User: The target is Dirigent protein 8 from Arabidopsis thaliana.

Target sequence: DELGRTMNGKHLGPYKKEKLTHLRVYWHNSVNGRNPSSVMIQQPVLNSSLSGSITMMDDPLTFDVPRNATVVGQAQGMYVAAAQGEIGFLMVMNFAFTTGKYNGSTITILGRNVVMSKVREMPVVGGSGIFRFARGYVEARTKSFDLKAGC

Starting binder: SEFPVTEEEYLNAMLALARGEELGDDNPLAGFGQNLVSGSLYIYGNPEARPRRERAFRRFEEINERSEREGLSPEEYDALVQEVLDDYEREQ

Here is the predicted structure of the unmutated complex.
């Protein structure tokens, strides 16, 4: 029976509507000062390159620019300086939401971040909670850089 | 360049931080580090929806580019994004 067997048991059929979601977040990365949100745990291999370094991050996410904006989640994971000839990172991270309708859910990102590029694309490879089976991508743009962000 | 510091300045500052050095107030990298990230997600991907999905993605990218260029208020940004989402839902 084509109606009973194909709708719920085997795969998403042509009648299943796709949920499309678009989010914009501000990712507050702080590597300097007394209370950095990101901390280098592995030093570069050579003193003239970042290559080989590993940084752990637990960075606040907000929906608005000001530092005192409501924190809606955390970007948690690591970035690895894998490139030898340019400044670029392998990003392995979750956006873990802590408020609102996405509370308790995560978006999982595994991708290449050439930080000096104007626009960087990184795949969304999955998620958890409401984002289970998610796919898609993120665009990252740097709005400012603060090496002195402190306590 | 559009990035606030050169590649060399970024590298030197990050290497100094890796060595545990503090950067002075006159360091050209003394801004606040903050990344704008926007993401477009789909759940339970439907192969037949791929052309609609890709059109919606291009519209989101245009909104992001406009926002960077013109500094759209949060309300203006959200309204434009919602229009794309509403059109997507209507077209299904």
């Amino acid at each position: 029976d084509e109606l009973g067997r194909t709708m719920n048991g085997k795969h998403l059929g042509p009648y299943k509507k796709e949920k499309l979601t678009h989010l914009r977040v501000y990712w507050h990365n702080s590597v300097n000062g007394r209370n950095p949100s990101s901390v280098m745990i592995q030093q570069p291999v050579l003193n003239s390159s970042l290559s080989g370094s590993i940084t752990m991050m637990d960075d606040p996410l907000t929906f608005d620019v000001p530092r005192n904006a409501t924190v809606v989640g955390q970007a948690q994971g690591m970035y690895v300086a894998a490139a030898q000839g340019e400044i670029g990172f392998l990003m392995v991270m979750n956006f873990a939401f802590t408020t609102g309708k996405y509370n308790g859910s995560t978006i999982t990102i595994l991708g290449r971040n050439v930080v000096m590029s104007k626009v960087r694309e990184m795949p969304v490879v999955g998620g958890s909670g409401i984002f289970r089976f998610a796919r898609g991508y993120v665009e990252a743009r740097t709005k400012s850089f603060d090496l002195k962000a402190g306590c | 360049s559009e990035f606030p510091v050169t590649e060399e300045e970024y590298l030197n500052a990050m290497l100094a931080l890796a060595r545990g050095e503090e950067l002075g107030d006159d360091n050209p990298l003394a801004g606040f580090g903050q990344n704008l990230v926007s993401g477009s997600l789909y759940i339970y991907g439907n192969p037949e929806a791929r052309p609609r999905r890709e059109r919606a993605f291009r519209r989101f990218e245009e909104i992001n580019e406009r926002s960077e260029r013109e500094g759209l208020s949060p309300e203006e940004y959200d309204a434009l994004v919602q229009e794309v989402l509403d059109d997507y839902e209507r077209e299904q």

All structures and binding changes here are computational predictions, not observations.

What does the binder mutation L36→E do?

Reply: L36, on the binder's strand, lies against target R24 and Y26. The mutant ranks higher and becomes the current lead. Glutamate keeps those contacts, hydrogen-bonds to Y26 and forms salt bridges with target R24 and K143. Its charge suits this basic patch, though that may not be what drives the gain.

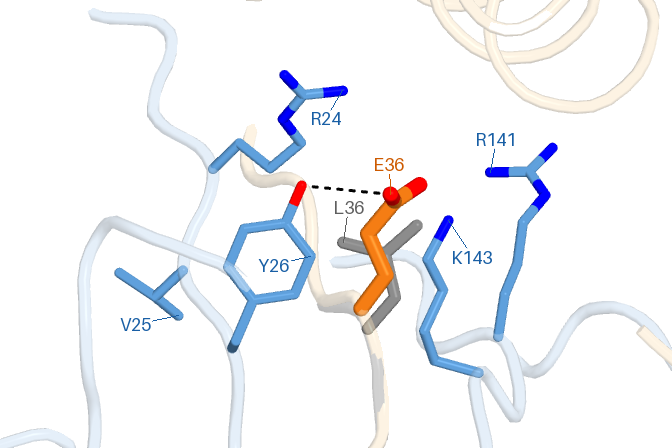
L36→E near target R24, Y26 and K143, with the old side chain gray, the new one orange and target residues blue. Dashes in these pictures mark polar contacts in a single prediction; the text counts only contacts that most of the models share.

User: What about E36→D, S38→V and P51→E?

Reply: E36 holds those salt bridges, S38 pairs with the backbone of target E139, and P51 in helix 2 has no steady contact. The predicted loss is large. The shorter aspartate loses the bridges and the Y26 hydrogen bond, while V38 keeps its pairing and E51 stays clear. No single mutation can be blamed.

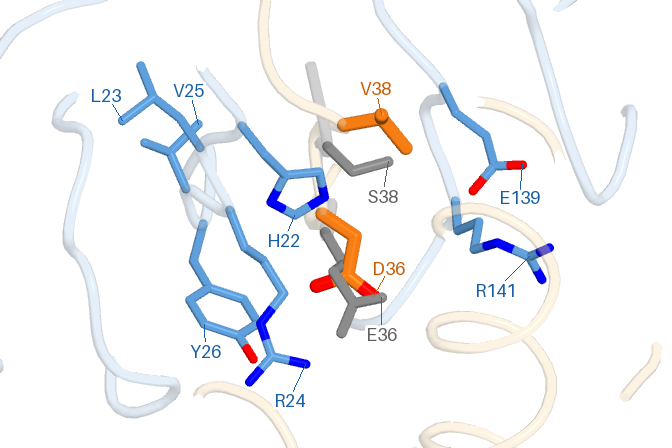
E36→D and S38→V beside target R24, Y26 and E139.

User: And E7→Q with L17→R?

Reply: In helix 1, E7 rests against target I87 and M116, and L17 against V31 and N32. The ranking hardly moves. Q7 keeps the same neighbors, suggesting its charge matters little, and R17 hydrogen-bonds to the V31 backbone.

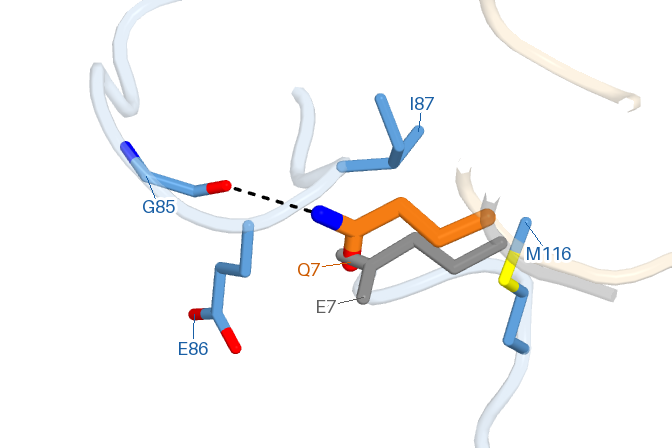
E7→Q beside target I87 and M116.

User: How does S67→I fare?

Reply: S67, in helix 2, hydrogen-bonds to target R24. This mutation is expected to hurt. Isoleucine only grazes R24, and binder E36 loses its bridge to target K143. The missing hydroxyl probably helps organize this polar patch.

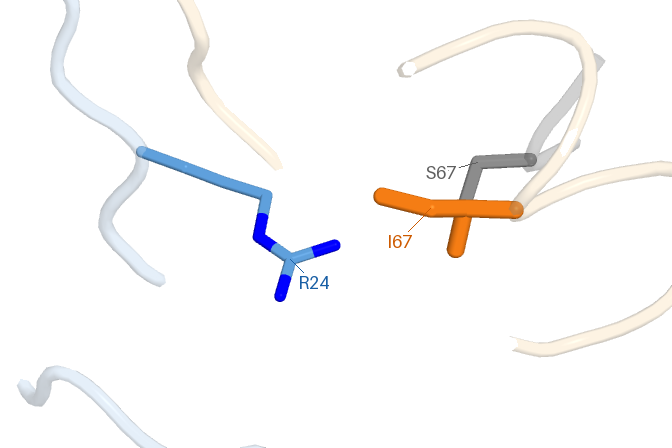
S67→I next to target R24.

User: What happens with N35→F and Q92→W?

Reply: Strand residue N35 contacts target W27 and R141 and hydrogen-bonds to R120, while terminal Q92 meets K17 and the E18 backbone. Predicted binding is essentially unchanged. F35 adds target T142 and F145, and W92 lies along K16 to E18, perhaps offsetting the hydrogen bonds they give up.

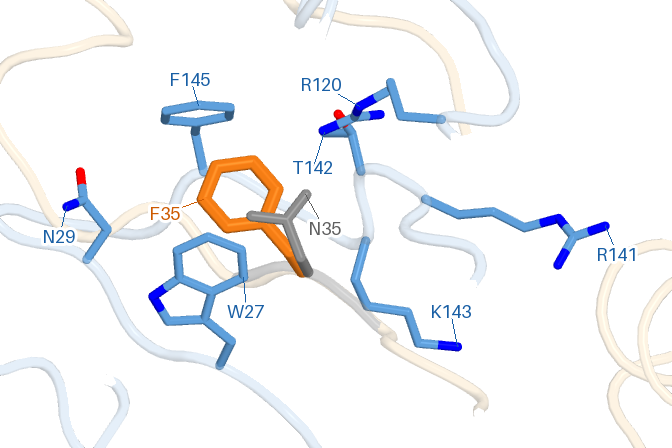
N35→F among target W27, R120, T142 and F145.

User: And Q34→F?

Reply: Q34 begins the strand, touching target Y26, H28 and K143 and bonding to the V65 backbone. The mutant ranks about level with the current lead. The ring contacts target V65 and F145, but hydrogen bonds to V65 and S144 disappear, plausibly an even trade.

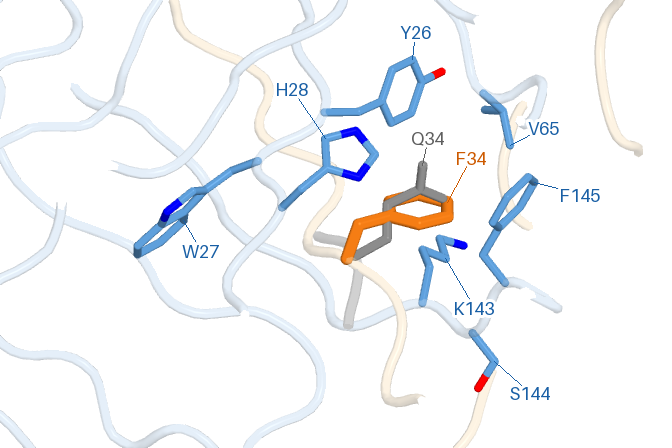
Q34→F among target Y26, H28, V65 and F145.

User: What do L29→I and L41→V do?

Reply: Loop residue L29 touches target F145, and strand residue L41 nestles against V124 and F131. The pair is predicted to destabilize the complex strongly. I29 shifts to target R67, while V41 keeps its neighbors and adds side-chain contact with T21 and I107. Branching near the backbone may fit poorly at either site, but the contacts don't clearly explain the loss.

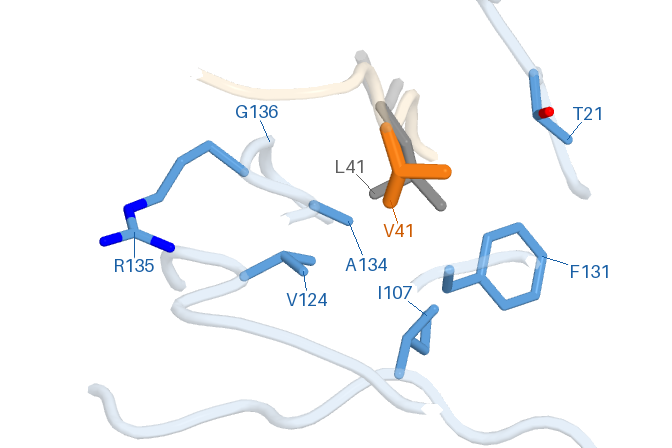
L41→V among target T21, I107, V124 and F131.

User: How about A30→E with F57→Q?

Reply: The loop backbone at A30 bonds to target N32, and F57 in helix 2 covers L20 and Y137. This mutant ranks far lower. E30 loses that bond, and Q57 retains only Y137. Uncovering hydrophobic L20 could be costly, though the loop change may contribute too.

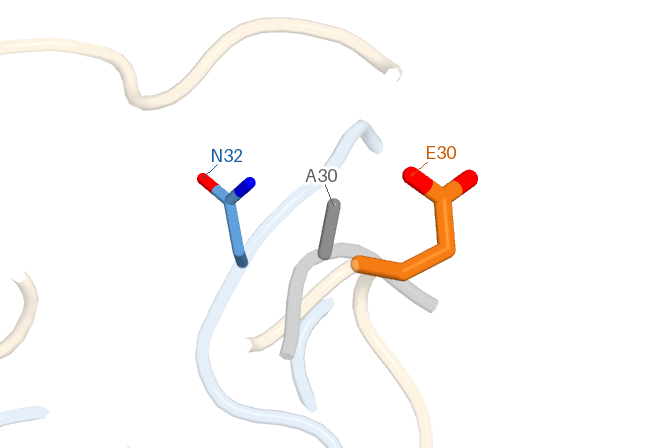
A30→E near target N32.

User: And F3→L with I43→R?

Reply: F3, near the N-terminus, touches target V115, M116, T142 and F145. I43 ends the strand against target K19, F131, F133 and A134. The result is a predicted gain, and both mutations join the current lead. L3 keeps only M116 and T142, while R43 hydrogen-bonds to the backbone of target I130 and R132. Carbonyls there likely welcome a donor.

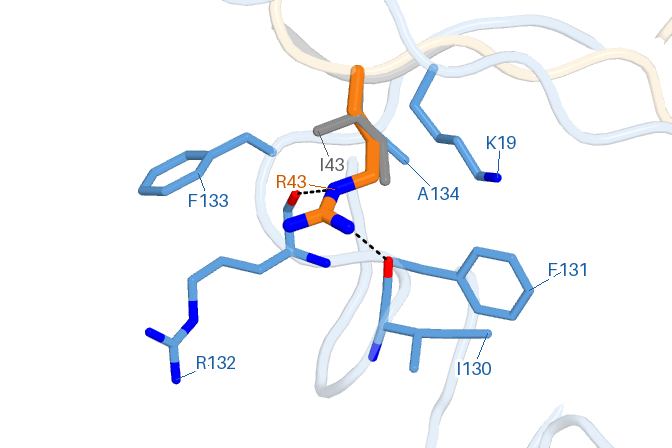
I43→R near target I130, F131 and R132.

User: What comes of E22→K and F32→L?

Reply: Both sit in the loop before the strand, where E22 skims target N32 and F32 contacts S30, R67 and A149. They are expected neither to help nor to hurt. K22 bonds to the target G33 backbone, and L32 exchanges A149 for H28 and N29, suggesting an adaptable fit.

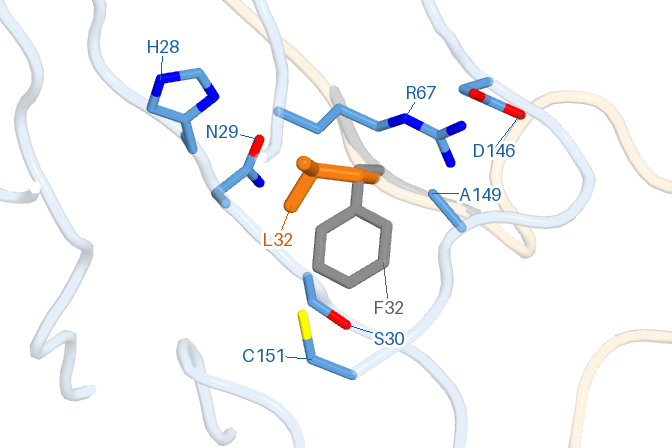
F32→L among target H28, N29, S30 and R67.

User: What about A30→D, N35→F and Y88→L?

Reply: A30 and N35 bond to target N32 and R120, respectively. Y88, in helix 3, bonds to target E18 and leans on L20. Together the mutations bring a predicted loss. Those hydrogen bonds vanish, D30 meets target L147, F35 stays against W27, and L88 scarcely reaches L20. Since F35 is tolerated in an earlier mutant, the other changes are likelier causes.

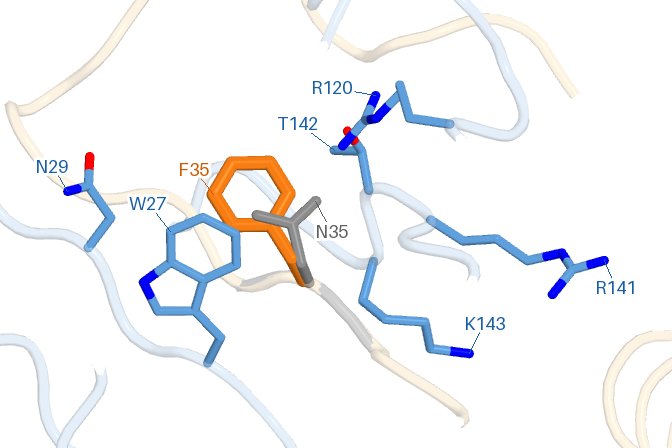
N35→F beside target W27, R120 and R141.

User: How do L15→M and E36→A fare?

Reply: L15, in helix 1, lines the target loop from N47 to L50, and E36 engages R24, Y26 and K143. The ranking holds steady. M15 trades target S48 for P44, and A36 loses the R24 bridge and Y26 hydrogen bond. Either those bonds are dispensable here or methionine compensates.

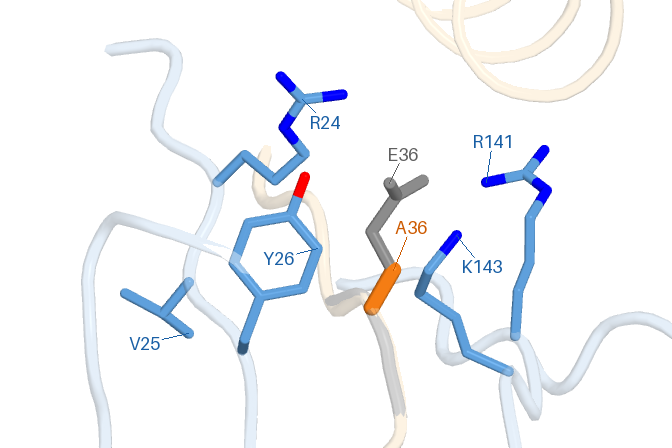
E36→A near target R24, Y26 and K143.

User: And L3→M, D25→S and Q34→I?

Reply: L3 touches target M116 and T142, loop residue D25 brushes L147 and K148, and Q34 bonds to the V65 backbone. No appreciable change is predicted. M3 adds target F145, S25 remains peripheral, and I34 loses the V65 bond but preserves its backbone pairing, which may matter more.

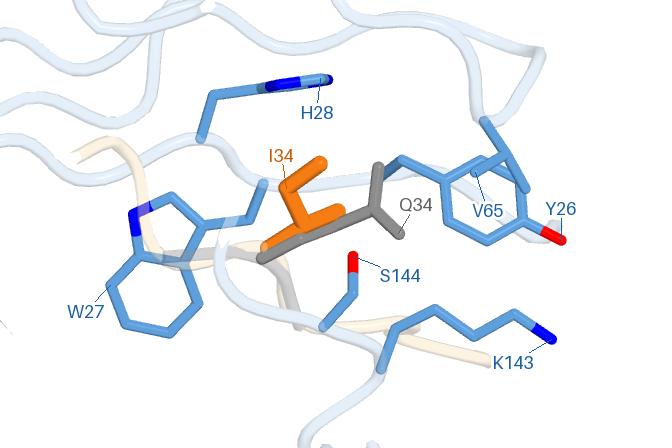
Q34→I among target Y26, H28 and K143.

User: What does the reversal E36→L do?

Reply: E36 forms a salt bridge with target R24 and a hydrogen bond with Y26. Leucine ranks about the same. It gives up both but still lies against target R24, Y26 and K143. Glutamate's earlier advantage apparently depends on the rest of the binder.

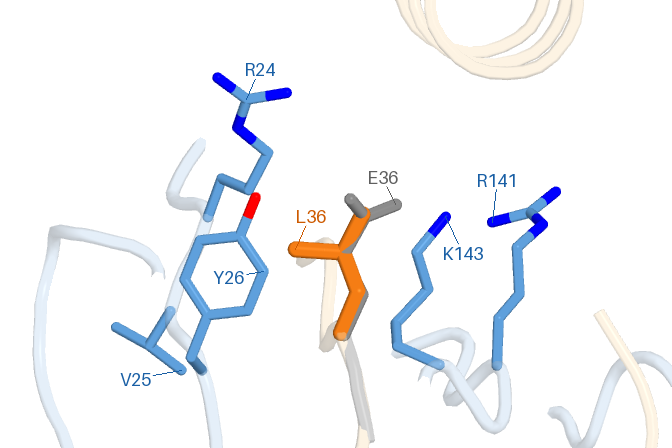
E36→L beside target R24, Y26 and K143.

User: And R53→K?

Reply: R53, in helix 2, lies against target E18 and forms a salt bridge with it. The swap is expected to hurt badly. Lysine keeps the bridge but loses the close packing, and binder N64 loses its bond to target H22. Arginine's broad, flat end seems to offer something beyond charge.

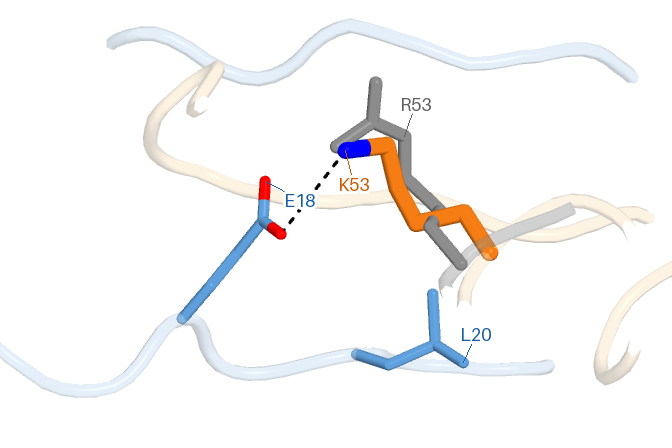
R53→K near target E18 and L20.

User: What happens with L3→F?

Reply: L3 contacts target M116 and T142. Restoring phenylalanine leaves predicted binding about even. It touches target V115, M116 and F145, so either hydrophobic residue seems to serve. That points to I43→R as the source of their earlier joint gain.

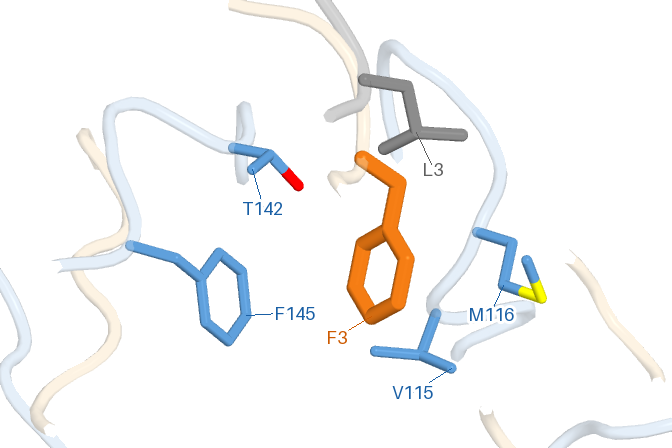
L3→F among target V115, M116 and F145.

User: How about Q34→R, R43→N and Y77→F?

Reply: Q34 bonds to the target backbone at V65, and R43 at I130 and R132. Y77, in helix 3, bonds to target H22 and touches R24. The mutant ranks alongside the current lead. R34 gains a salt bridge with target D146, and F77 exchanges its hydrogen bond for contact along H22 to R24. N43 retains arginine's hydrogen bonds, hinting that donating them matters more than charge.

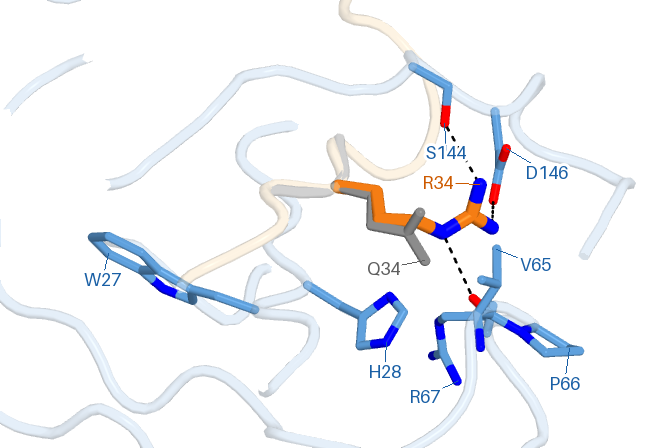
Q34→R near target H28, V65 and D146.

User: And E22→D, R43→K and G45→Y?

Reply: E22 grazes target N32, R43 bonds to I130 and R132, and G45, just past the strand, brushes Y15 and E18. The combination is predicted to stabilize the complex and becomes the current lead. D22 has no steady contact, K43 keeps the hydrogen bonds with less packing, and Y45 touches only lightly. These contacts leave the gain unexplained.

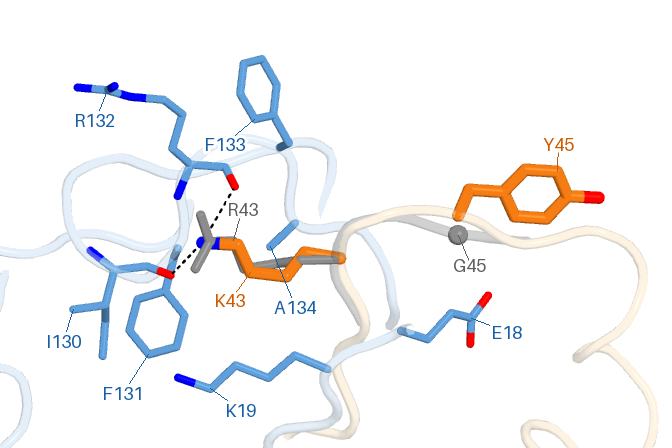
R43→K and G45→Y near target E18, K19, I130 and R132.

User: Which design ranks highest overall?

Reply: The current lead, carrying F3→L, E22→D, L36→E, I43→K and G45→Y, ranks far higher than the start and has a confidently predicted interface.

Final binder: SELPVTEEEYLNAMLALARGEDLGDDNPLAGFGQNEVSGSLYKYYNPEARPRRERAFRRFEEINERSEREGLSPEEYDALVQEVLDDYEREQ

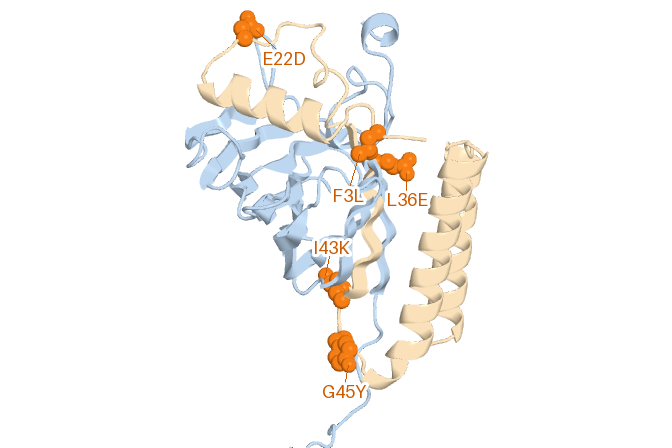
The final complex, with the target pale blue, the binder pale orange and side chains that differ from the start as orange spheres.

User: What does this target want from a binder?

Reply: The predictions favor a binder strand, residues 34 to 43, whose backbone pairs with target K19 to W27 on one side and R135 to K143 on the other. Binder V37 and L41 supply hydrophobic contacts, and position 43 appears to prefer a hydrogen-bond donor. Glutamate suits position 36 without being essential, while 3 and 34 tolerate several side chains.

Around the strand, the favored designs keep binder R53 and Y88 against target E18, aromatic F57 over target L20 and Y137, and the S67 hydroxyl at target R24. Helix 1 lays hydrophobic side chains against target L50 and I87.

The clearest mutations to avoid are R53→K and S67→I. Mutants containing E36→D, L41→V, F57→Q, Y88→L or an acid at binder position 30 also rank lower, though each comes with other changes. Even conservative swaps can carry large predicted losses, so shape and reach deserve as much attention as charge.